The target is protein FAM240B-like from Clupeocephala.

Target sequence: MSSALVHDKLFIKSFWEQKINTHTHMIEAEEERRKRSALLKLRDEWLTRMENRTKHLKNFGDNRGGNPTAN

Starting binder sequence: NLIKEINEYKKDFKKIVKILKKFFKSKKSLGKKERIRNLKDAIDFLKDFKEEIYNDKVLIKSKSKDVKSFRKEMLKQSSKYIKKAKSKVKKILN

The predicted pose of the binder on its target:
Amino acid sequence: MSSALVHDKLFIKSFWEQKINTHTHMIEAEEERRKRSALLKLRDEWLTRMENRTKHLKNFGDNRGGNPTAN
Amino acid sequence: NLIKEINEYKKDFKKIVKILKKFFKSKKSLGKKERIRNLKDAIDFLKDFKEEIYNDKVLIKSKSKDVKSFRKEMLKQSSKYIKKAKSKVKKILN
């Protein structure tokens, strides 16, 4: 195998290794963004549920007897 | 219903911790800034959860031994994971 052919193979291998590493990093970063997005969505939904639960409990718990009027 | 509320808290906590544990396994190649941001977002969520448990008047006013134990355990576990996440942030910064 000629010396020029060996150098071309090493250059092509190094080029593809660098491209694979960059692509792998992009995939990993995207996965982390999805995990963070899922966390933030869960927090927003949870805070909304807690706010509604607190308002509901306050309204009925503080209603001091809670009887419906006869009309 | 109190039992239903307790079970919802348990389910919520499990979901938060599951995501936090995934952040503990984040690849170092991701970079420090993004890893810390993710951990801090999870810490903020755990703090909100802990505060909600702490201030829940239905849990506070209950005379049930099981409810008191649940509240105490949830506060303990929330604090534990907040500490773990903060320790991880410190390690990433160093």
């Amino acid at each position: 195998m000629s010396s020029a052919l060996v150098h071309d193979k090493l250059f092509i291998k190094s080029f593809w290794e660098q491209k694979i590493n960059t692509h792998t990093h992009m995939i990993e970063a995207e996965e982390e963004r999805r995990k963070r997005s899922a966390l933030l969505k869960l927090r927003d939904e949870w805070l909304t549920r807690m706010e509604n639960r607190t308002k509901h409990l306050k309204n009925f718990g503080d209603n001091r007897g809670g009887n419906p009027t006869a009309n | 219903n109190l039992i239903k509320e307790i079970n919802e808290y348990k389910k919520d906590f499990k979901k938060i911790v599951k995501i936090l544990k995934k952040f503990f396994k984040s690849k170092k190649s991701l970079g420090k800034k993004e890893r810390i941001r993710n951990l801090k977002d999870a810490i903020d969520f755990l703090k909100d959860f802990k505060e909600e448990i702490y201030n829940d008047k239905v849990l506070i006013k209950s005379k049930s031994k099981d409810v008191k134990s649940f509240r105490k355990e949830m506060l303990k576990q929330s604090s534990k994971y907040i500490k773990k996440a903060k320790s991880k942030v410190k390690k990433i910064l160093n």

Every structure and outcome here is a computed prediction, untested by experiment.

## Round 1

Binder I19 rests against target A38 and L39, while binder D44 only grazes target R43. Is predicted binding diminished in the I19V/D44S variant?

No, it is about the same, and the starting design stays. The shorter V19 keeps L39 but loses A38, and S44 hydrogen-bonds to R43.

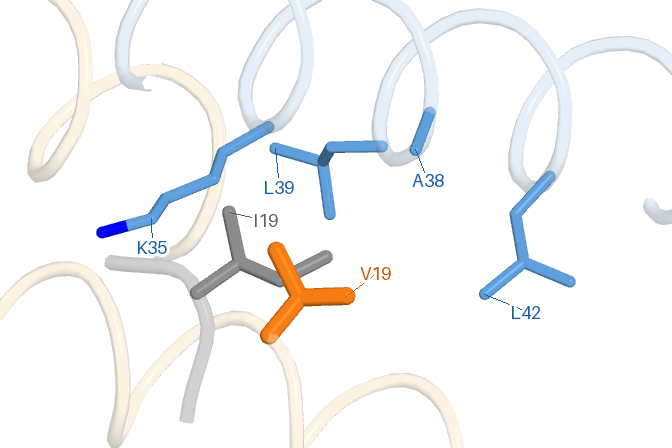
I19V near target K35, A38, L39 and L42, with the old side chain gray, the new one orange and target residues blue. These views use one predicted model apiece and draw its polar contacts as dashes; the text goes by what most predictions agree on, which may be fewer bonds.

## Round 2

Binder A42 brushes target L39, and binder F49 lies against target W46. Is A42I/F49T likely to gain or lose affinity?

It is likely to lose a great deal. No reliable bound arrangement emerges, so contacts cannot explain the loss. Crowding by isoleucine is one possibility; another is that threonine covers tryptophan poorly.

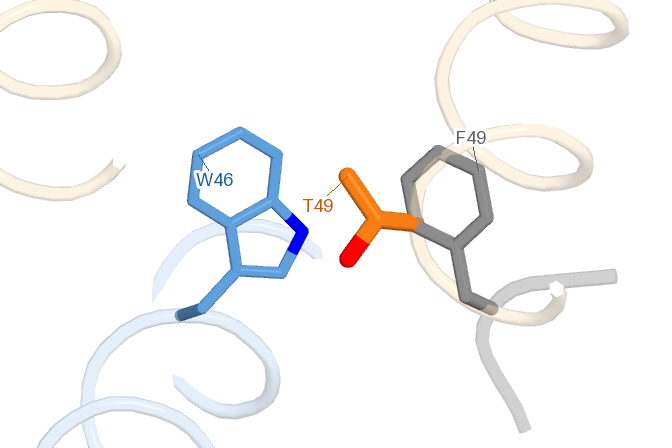
F49T beside target W46.

## Round 3

Binder E8 forms a salt bridge with target R53. Binder D12 bridges to target R49 and hydrogen-bonds to W46, binder R37 abuts the like-charged target R36, and binder E52 touches target W46 and M50. Would I regret ordering E8K/D12W/R37K/E52M?

Probably; predicted binding gets much worse, and the variant has no dependable placement. Removing acids and adding a lysine may suit this arginine-bearing stretch poorly, but no single mutation can be blamed.

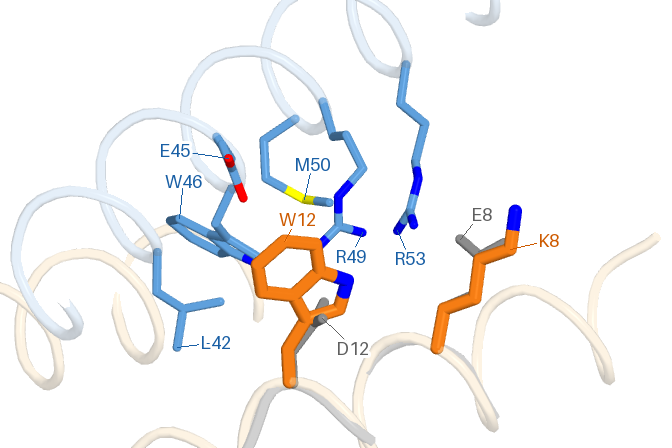
D12W and E8K, laid onto the earlier design's pose, near target W46, R49 and R53.

## Round 4

Binder E5 pairs with target R53, Y9 skims target M50 and R53, and D12 holds target W46 and R49. Is E5V/Y9E/D12H expected to improve, impair or maintain binding?

It likely impairs binding. The bound geometry is uncertain, though giving up the salt-bridging acids at 5 and 12 may contribute.

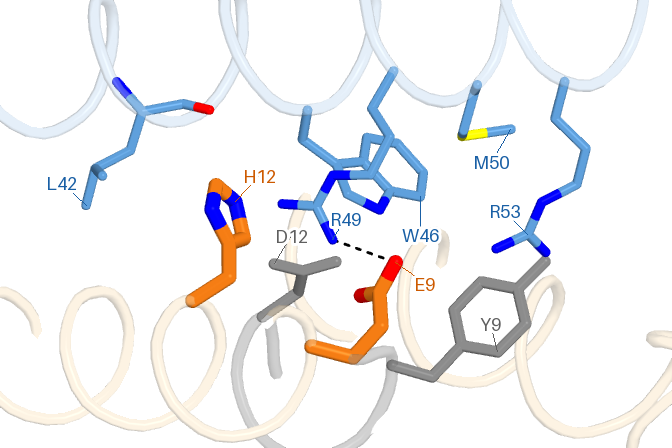
D12H and Y9E near target W46, R49, M50 and R53.

## Round 5

Binder L30, in a loop, touches target A29 and E32. Binder D41 bridges to target R36, and binder V58 grazes target L57. Does L30V/D41V/V58E diminish predicted binding?

No, it enhances it, and this becomes the best design so far. V41 nestles against target R36, L39 and L40, while binder E34 and N38 take up polar bonds to R36. V30 touches target E28 and E32; E58 has no stable partner. Covering the leucines with a nonpolar side chain plausibly helps, though valine is not tested alone.

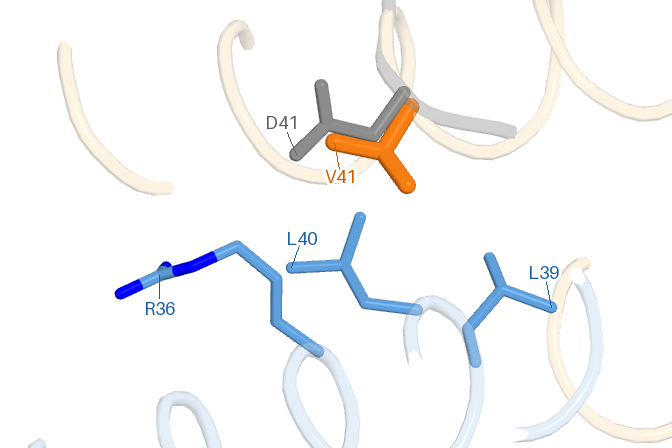
D41V beside target R36, L39 and L40.

## Round 6

Binder E8 pairs with target R53, K15 leans on target L42, I16 brushes that leucine, and S26 hydrogen-bonds to target E32. Should E8D/K15R/I16V/S26Y be expected to gain or lose affinity?

A large loss is predicted. The shorter D8 hardly reaches R53, and Y26 has no steady contact. R15 keeps L42, and V16 meets target L39. The lost polar bonds are plausible causes, perhaps because aspartate is too short and tyrosine too bulky.

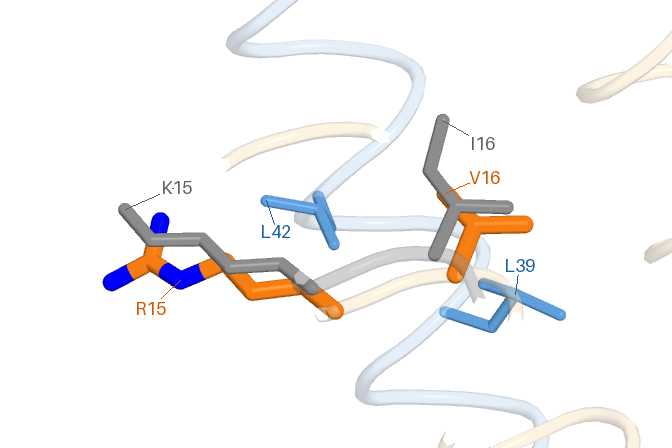
K15R and I16V near target L39 and L42.

## Round 7

Binder D12 and D48 both touch target W46, and they form salt bridges with target R49 and R43, respectively. Is D12G/D48M an order I would regret?

Not really; predicted binding is about unchanged, though the pair is not kept. G12 only skims W46, and M48 moves onto target L47 and M50. Binder Y9 and E52 add contacts with W46, and binder E58 pairs with target R53, which may offset the lost bridges.

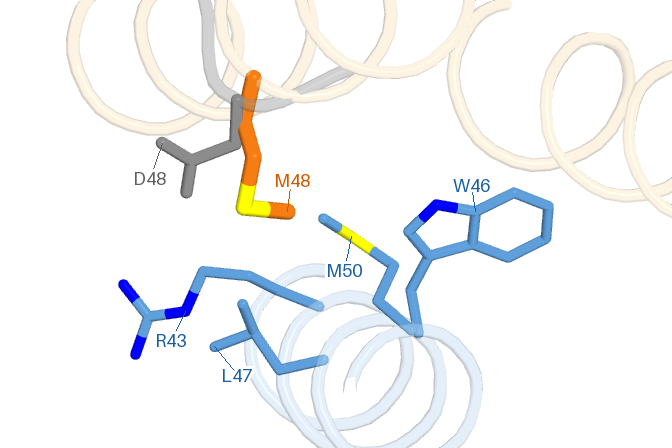
D48M among target R43, W46, L47 and M50.

## Round 8

Binder D12 engages target W46 and R49, while binder S29 touches target H25 and hydrogen-bonds to E28. Would D12W/S29R likely improve, impair or maintain binding?

It likely impairs it. Yet W12 spreads over target L42, E45, W46 and R49, and R29 forms a salt bridge with E28 and a backbone hydrogen bond with H25. These contacts do not explain the decline, although every variant with a ring at 12 has fared worse.

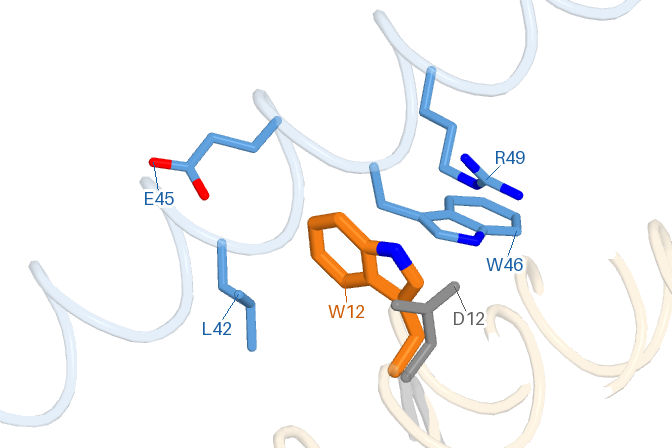
D12W against target L42, E45, W46 and R49.

## Round 9

Binder E5 pairs with target R53, F23 lies across target K35, R36 and L39, and binder E34 pairs with R36. Is predicted binding diminished by E5W/F23H/E34D?

Yes, it is diminished. W5 contacts target M50 and R53, but H23 retains only K35, and D34 scarcely reaches R36. The smaller, more polar histidine may cover this patch less well than phenylalanine.

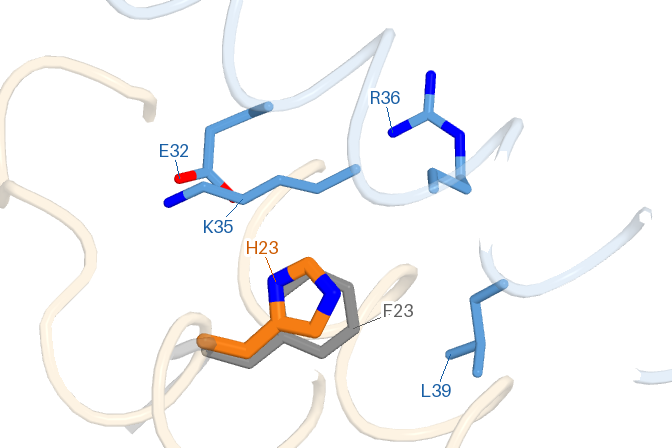
F23H near target E32, K35, R36 and L39.

## Round 10

Binder E5 has its salt bridge to target R53, and binder Y9 lightly touches target M50 and R53. Is E5Y/Y9Q more likely to gain or lose affinity?

It is likely to gain, and it becomes the best design so far. Y5 lies against M50 and R53. Q9 touches M50 and hydrogen-bonds to target W46, as binder D12 gives up its own hydrogen bond there. Binder E58 now pairs with R53. The gain may come from adding packing while keeping R53 paired, but the two mutations share the credit.

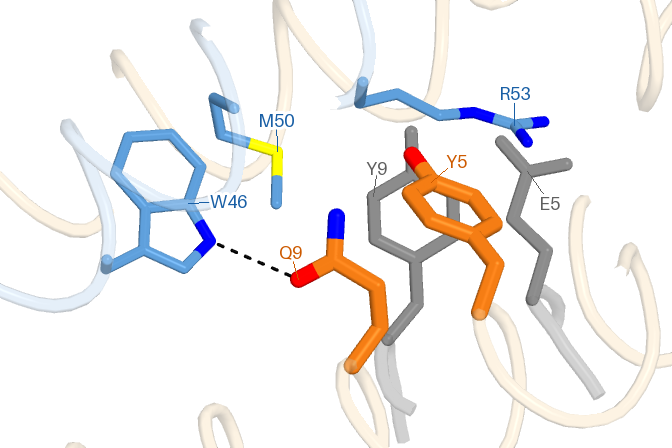
E5Y and Y9Q near target W46, M50 and R53.

## Round 11

Binder K15 touches target L42, F23 spans target E32, K35, R36 and L39, and binder D48 and F49 flank target W46. Would I be sorry to have ordered K15V/F23K/D48W/F49Y?

Probably; predicted binding falls sharply, with no trustworthy bound structure. F23K is one suspect, since it puts a positive charge beside target K35 and R36, but the other mutations confound that reading.

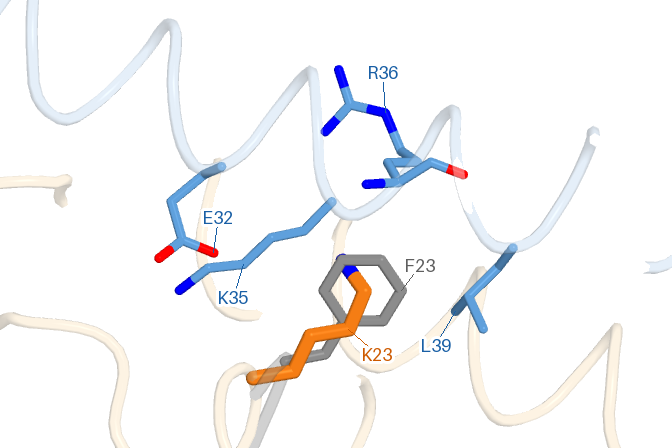
F23K near target E32, K35, R36 and L39.

## Round 12

Binder L2 grazes target R53, and binder D56 forms a salt bridge with it. Binder K15 and F49 rest on target L42 and W46, respectively. What is the expected effect of L2F/K15R/F49T/D56N: improved, impaired or maintained binding?

Binding is likely much impaired, and the binder's position is unresolved. F49T also appears in the steep drop of round 2, which casts suspicion on threonine without isolating it.

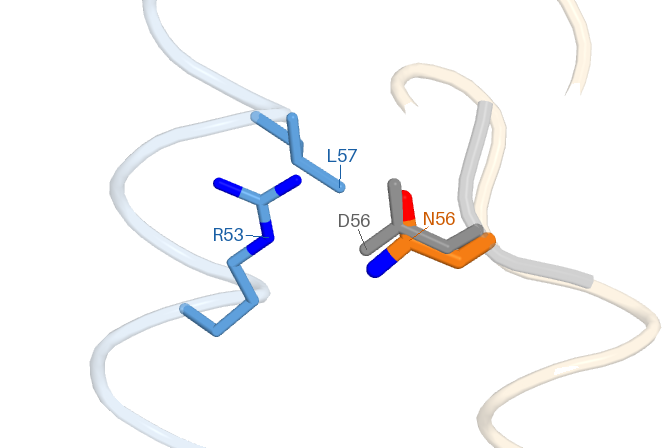
D56N, laid onto the earlier design's pose, near target R53 and L57.

## Round 13

Binder E34 bridges to target R36, and binder F49 sits against target W46. Does predicted binding weaken with E34D/F49Y?

No, it holds, and the best design so far stays. D34 makes only glancing contact with R36, while Y49 keeps W46. The bridge seems dispensable, which points toward the other mutations in round 9. Likewise, F49Y alone seems unlikely to explain round 11.

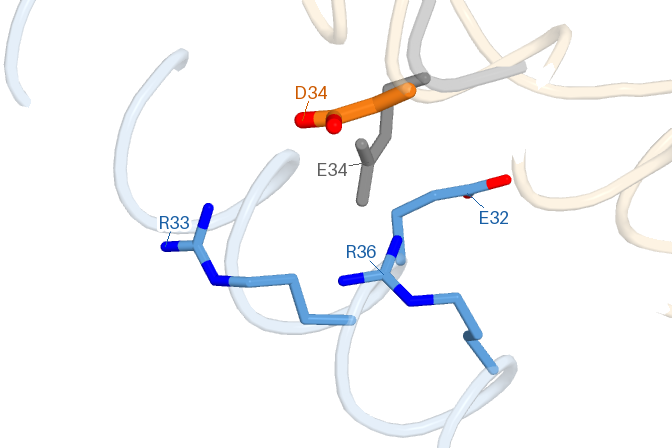
E34D near target E32, R33 and R36.

## Round 14

Binder Y5 covers target M50 and R53, S26 hydrogen-bonds to target E32, and binder E34 pairs with target R36. Is a gain or a loss of affinity likely for Y5Q/S26Y/E34Q?

A large loss is likely. Q5 keeps only R53, Y26 finds no lasting partner, and Q34 merely skims R36 and its neighbors. Binder Q9 also loses target W46 and M50. S26Y recurs from round 6, suggesting that this loop position suits a small hydrogen-bonding residue.

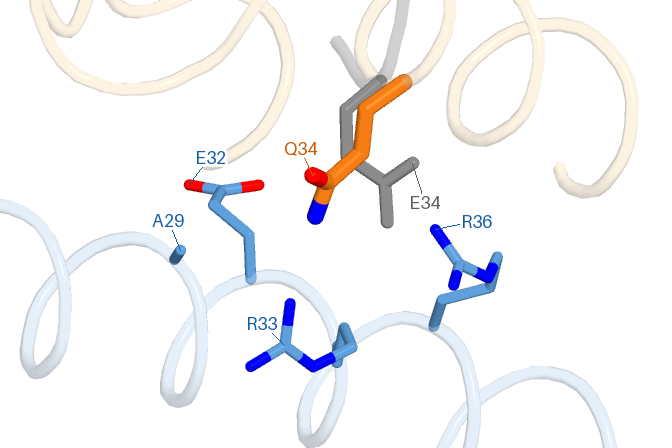
E34Q near target A29, E32, R33 and R36.

## Round 15

Binder K22 lies against target K35, and binder D56 pairs with target R53. Would ordering K22D/D56V be a cause for regret?

Not really; predicted binding barely moves, and neither mutation is retained. D22 gains a salt bridge with K35, while V56 loses the one with R53. The changes may cancel, or neither bridge may matter much.

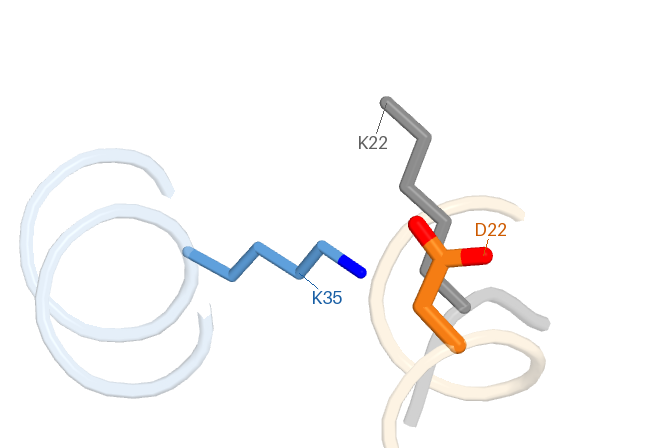
K22D beside target K35.

## Round 16

Binder N1 and E8 have no steady target contacts at this stage. Binder Y5 touches target M50 and R53, and binder E52 touches target W46 and M50. Should N1S/Y5F/E8Q/E52S improve, impair or maintain predicted binding?

It likely maintains it, leaving the best design so far in place. F5 keeps tyrosine's partners, suggesting that the hydroxyl is unnecessary. Q8 reaches target R49, S52 keeps only W46, and S1 stays disengaged.

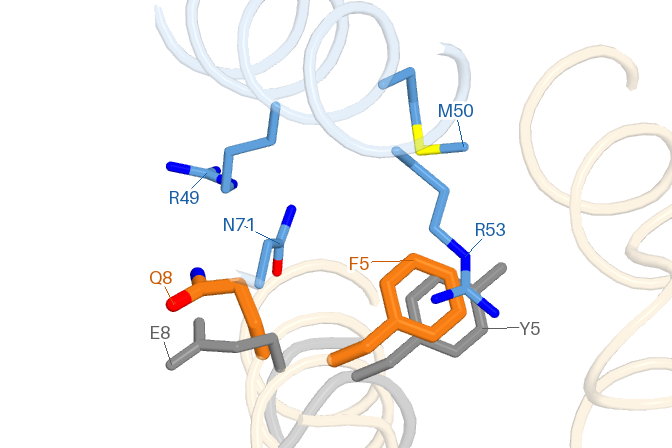
Y5F and E8Q near target R49, M50 and R53.

## Round 17

Binder N1 and E8 lack stable partners, and binder K15 leans on target L42. Is modelled binding diminished in N1S/E8Q/K15R?

No, it is about level, and the variant is not adopted. S1 remains free, Q8 touches target R49, and R15 keeps L42. Arginine seems tolerated, so K15R is an unlikely sole cause of the losses in rounds 6 and 12.

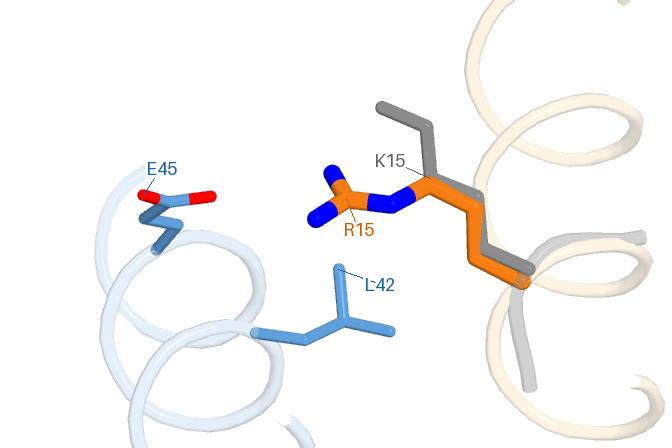
K15R near target L42 and E45.

## Round 18

Binder L2 brushes target R53, K15 touches target L42, and F49 meets target W46. Is L2A/K15E/F49Q likely to gain or lose affinity?

Likely neither; affinity probably holds, and nothing is carried forward. A2 loses contact, but E15 and Q49 keep their partners. Position 15 may use its carbon chain more than its charge. Position 49 apparently needs no ring, and glutamine may offer reach that threonine lacks.

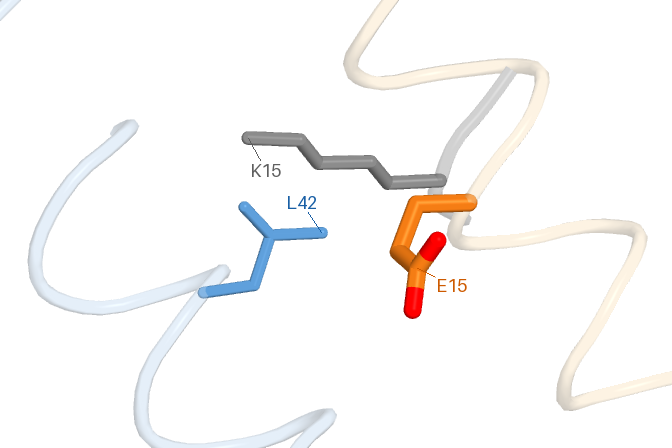
K15E beside target L42.

## Round 19

Binder K15 rests on target L42, K22 on target K35, V41 on target L39 and L40, and E52 on target W46 and M50. Would I regret ordering K15R/K22G/V41L/E52A?

No, predicted binding improves, and all four mutations are kept. The longer L41 reaches R36 on the target as well as both leucines. G22 makes a backbone hydrogen bond to K35, which binder S26 now also bonds. R15 keeps L42, and A52 keeps W46, though several contacts with M50 disappear. Fuller packing at 41 and removal of a positive charge beside K35 are plausible contributors, neither tested alone.

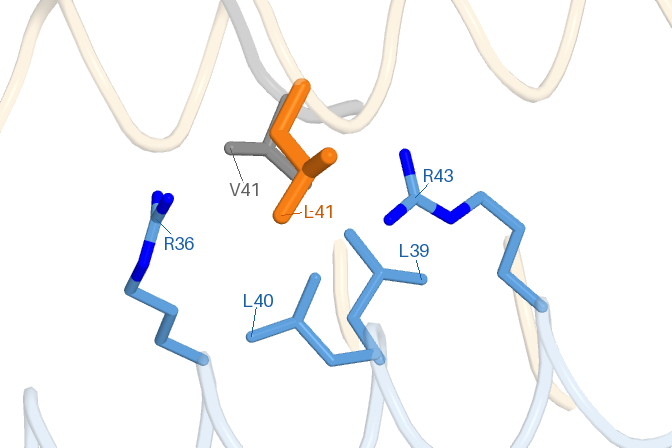
V41L among target R36, L39, L40 and R43.

## What the target wants

The round 19 design is the best overall. It carries E5Y, Y9Q, K15R, K22G, L30V, D41L, E52A and V58E, has a confidently modelled interface, and is predicted to bind far better than the start.

Final binder sequence: NLIKYINEQKKDFKRIVKILKGFFKSKKSVGKKERIRNLKLAIDFLKDFKEAIYNDKELIKSKSKDVKSFRKEMLKQSSKYIKKAKSKVKKILN

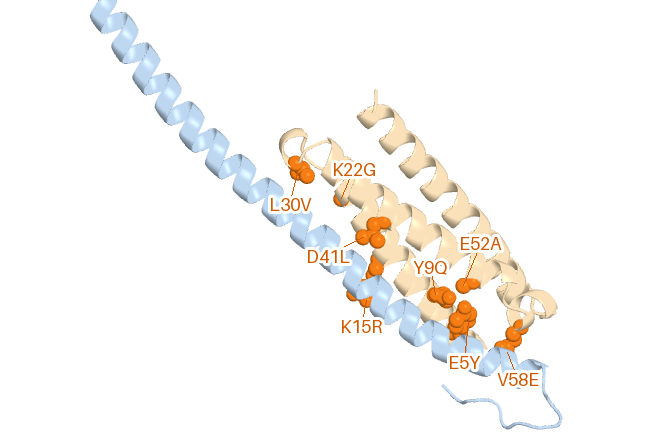
The whole final complex, with the target pale blue, the binder pale orange and side chains that differ from the start as orange spheres.

The predictions favor nonpolar cover along the target's helical face. Binder I19, F23 and L41 cover the stretch from target K35 to L40, and binder F45, never varied, spans target L39, L42, R43 and W46. Around W46, they favor glutamine at binder 9 for a hydrogen bond and accept phenylalanine, tyrosine or glutamine at 49 and a small residue at 52. Near target R53, tyrosine or phenylalanine suits binder 5, with acids at 56 and 58 supplying salt bridges. The loop appears to want serine at 26, bonding to target E32 and K35. Binder 15 accepts long side chains of either charge against target L42.

The predictions disfavor tyrosine at binder 26, threonine at 49, histidine or lysine at 23, and bulky rings at 12, though each was tried only alongside other mutations. Individual salt bridges often appear expendable, and extra contacts do not by themselves ensure better predicted binding.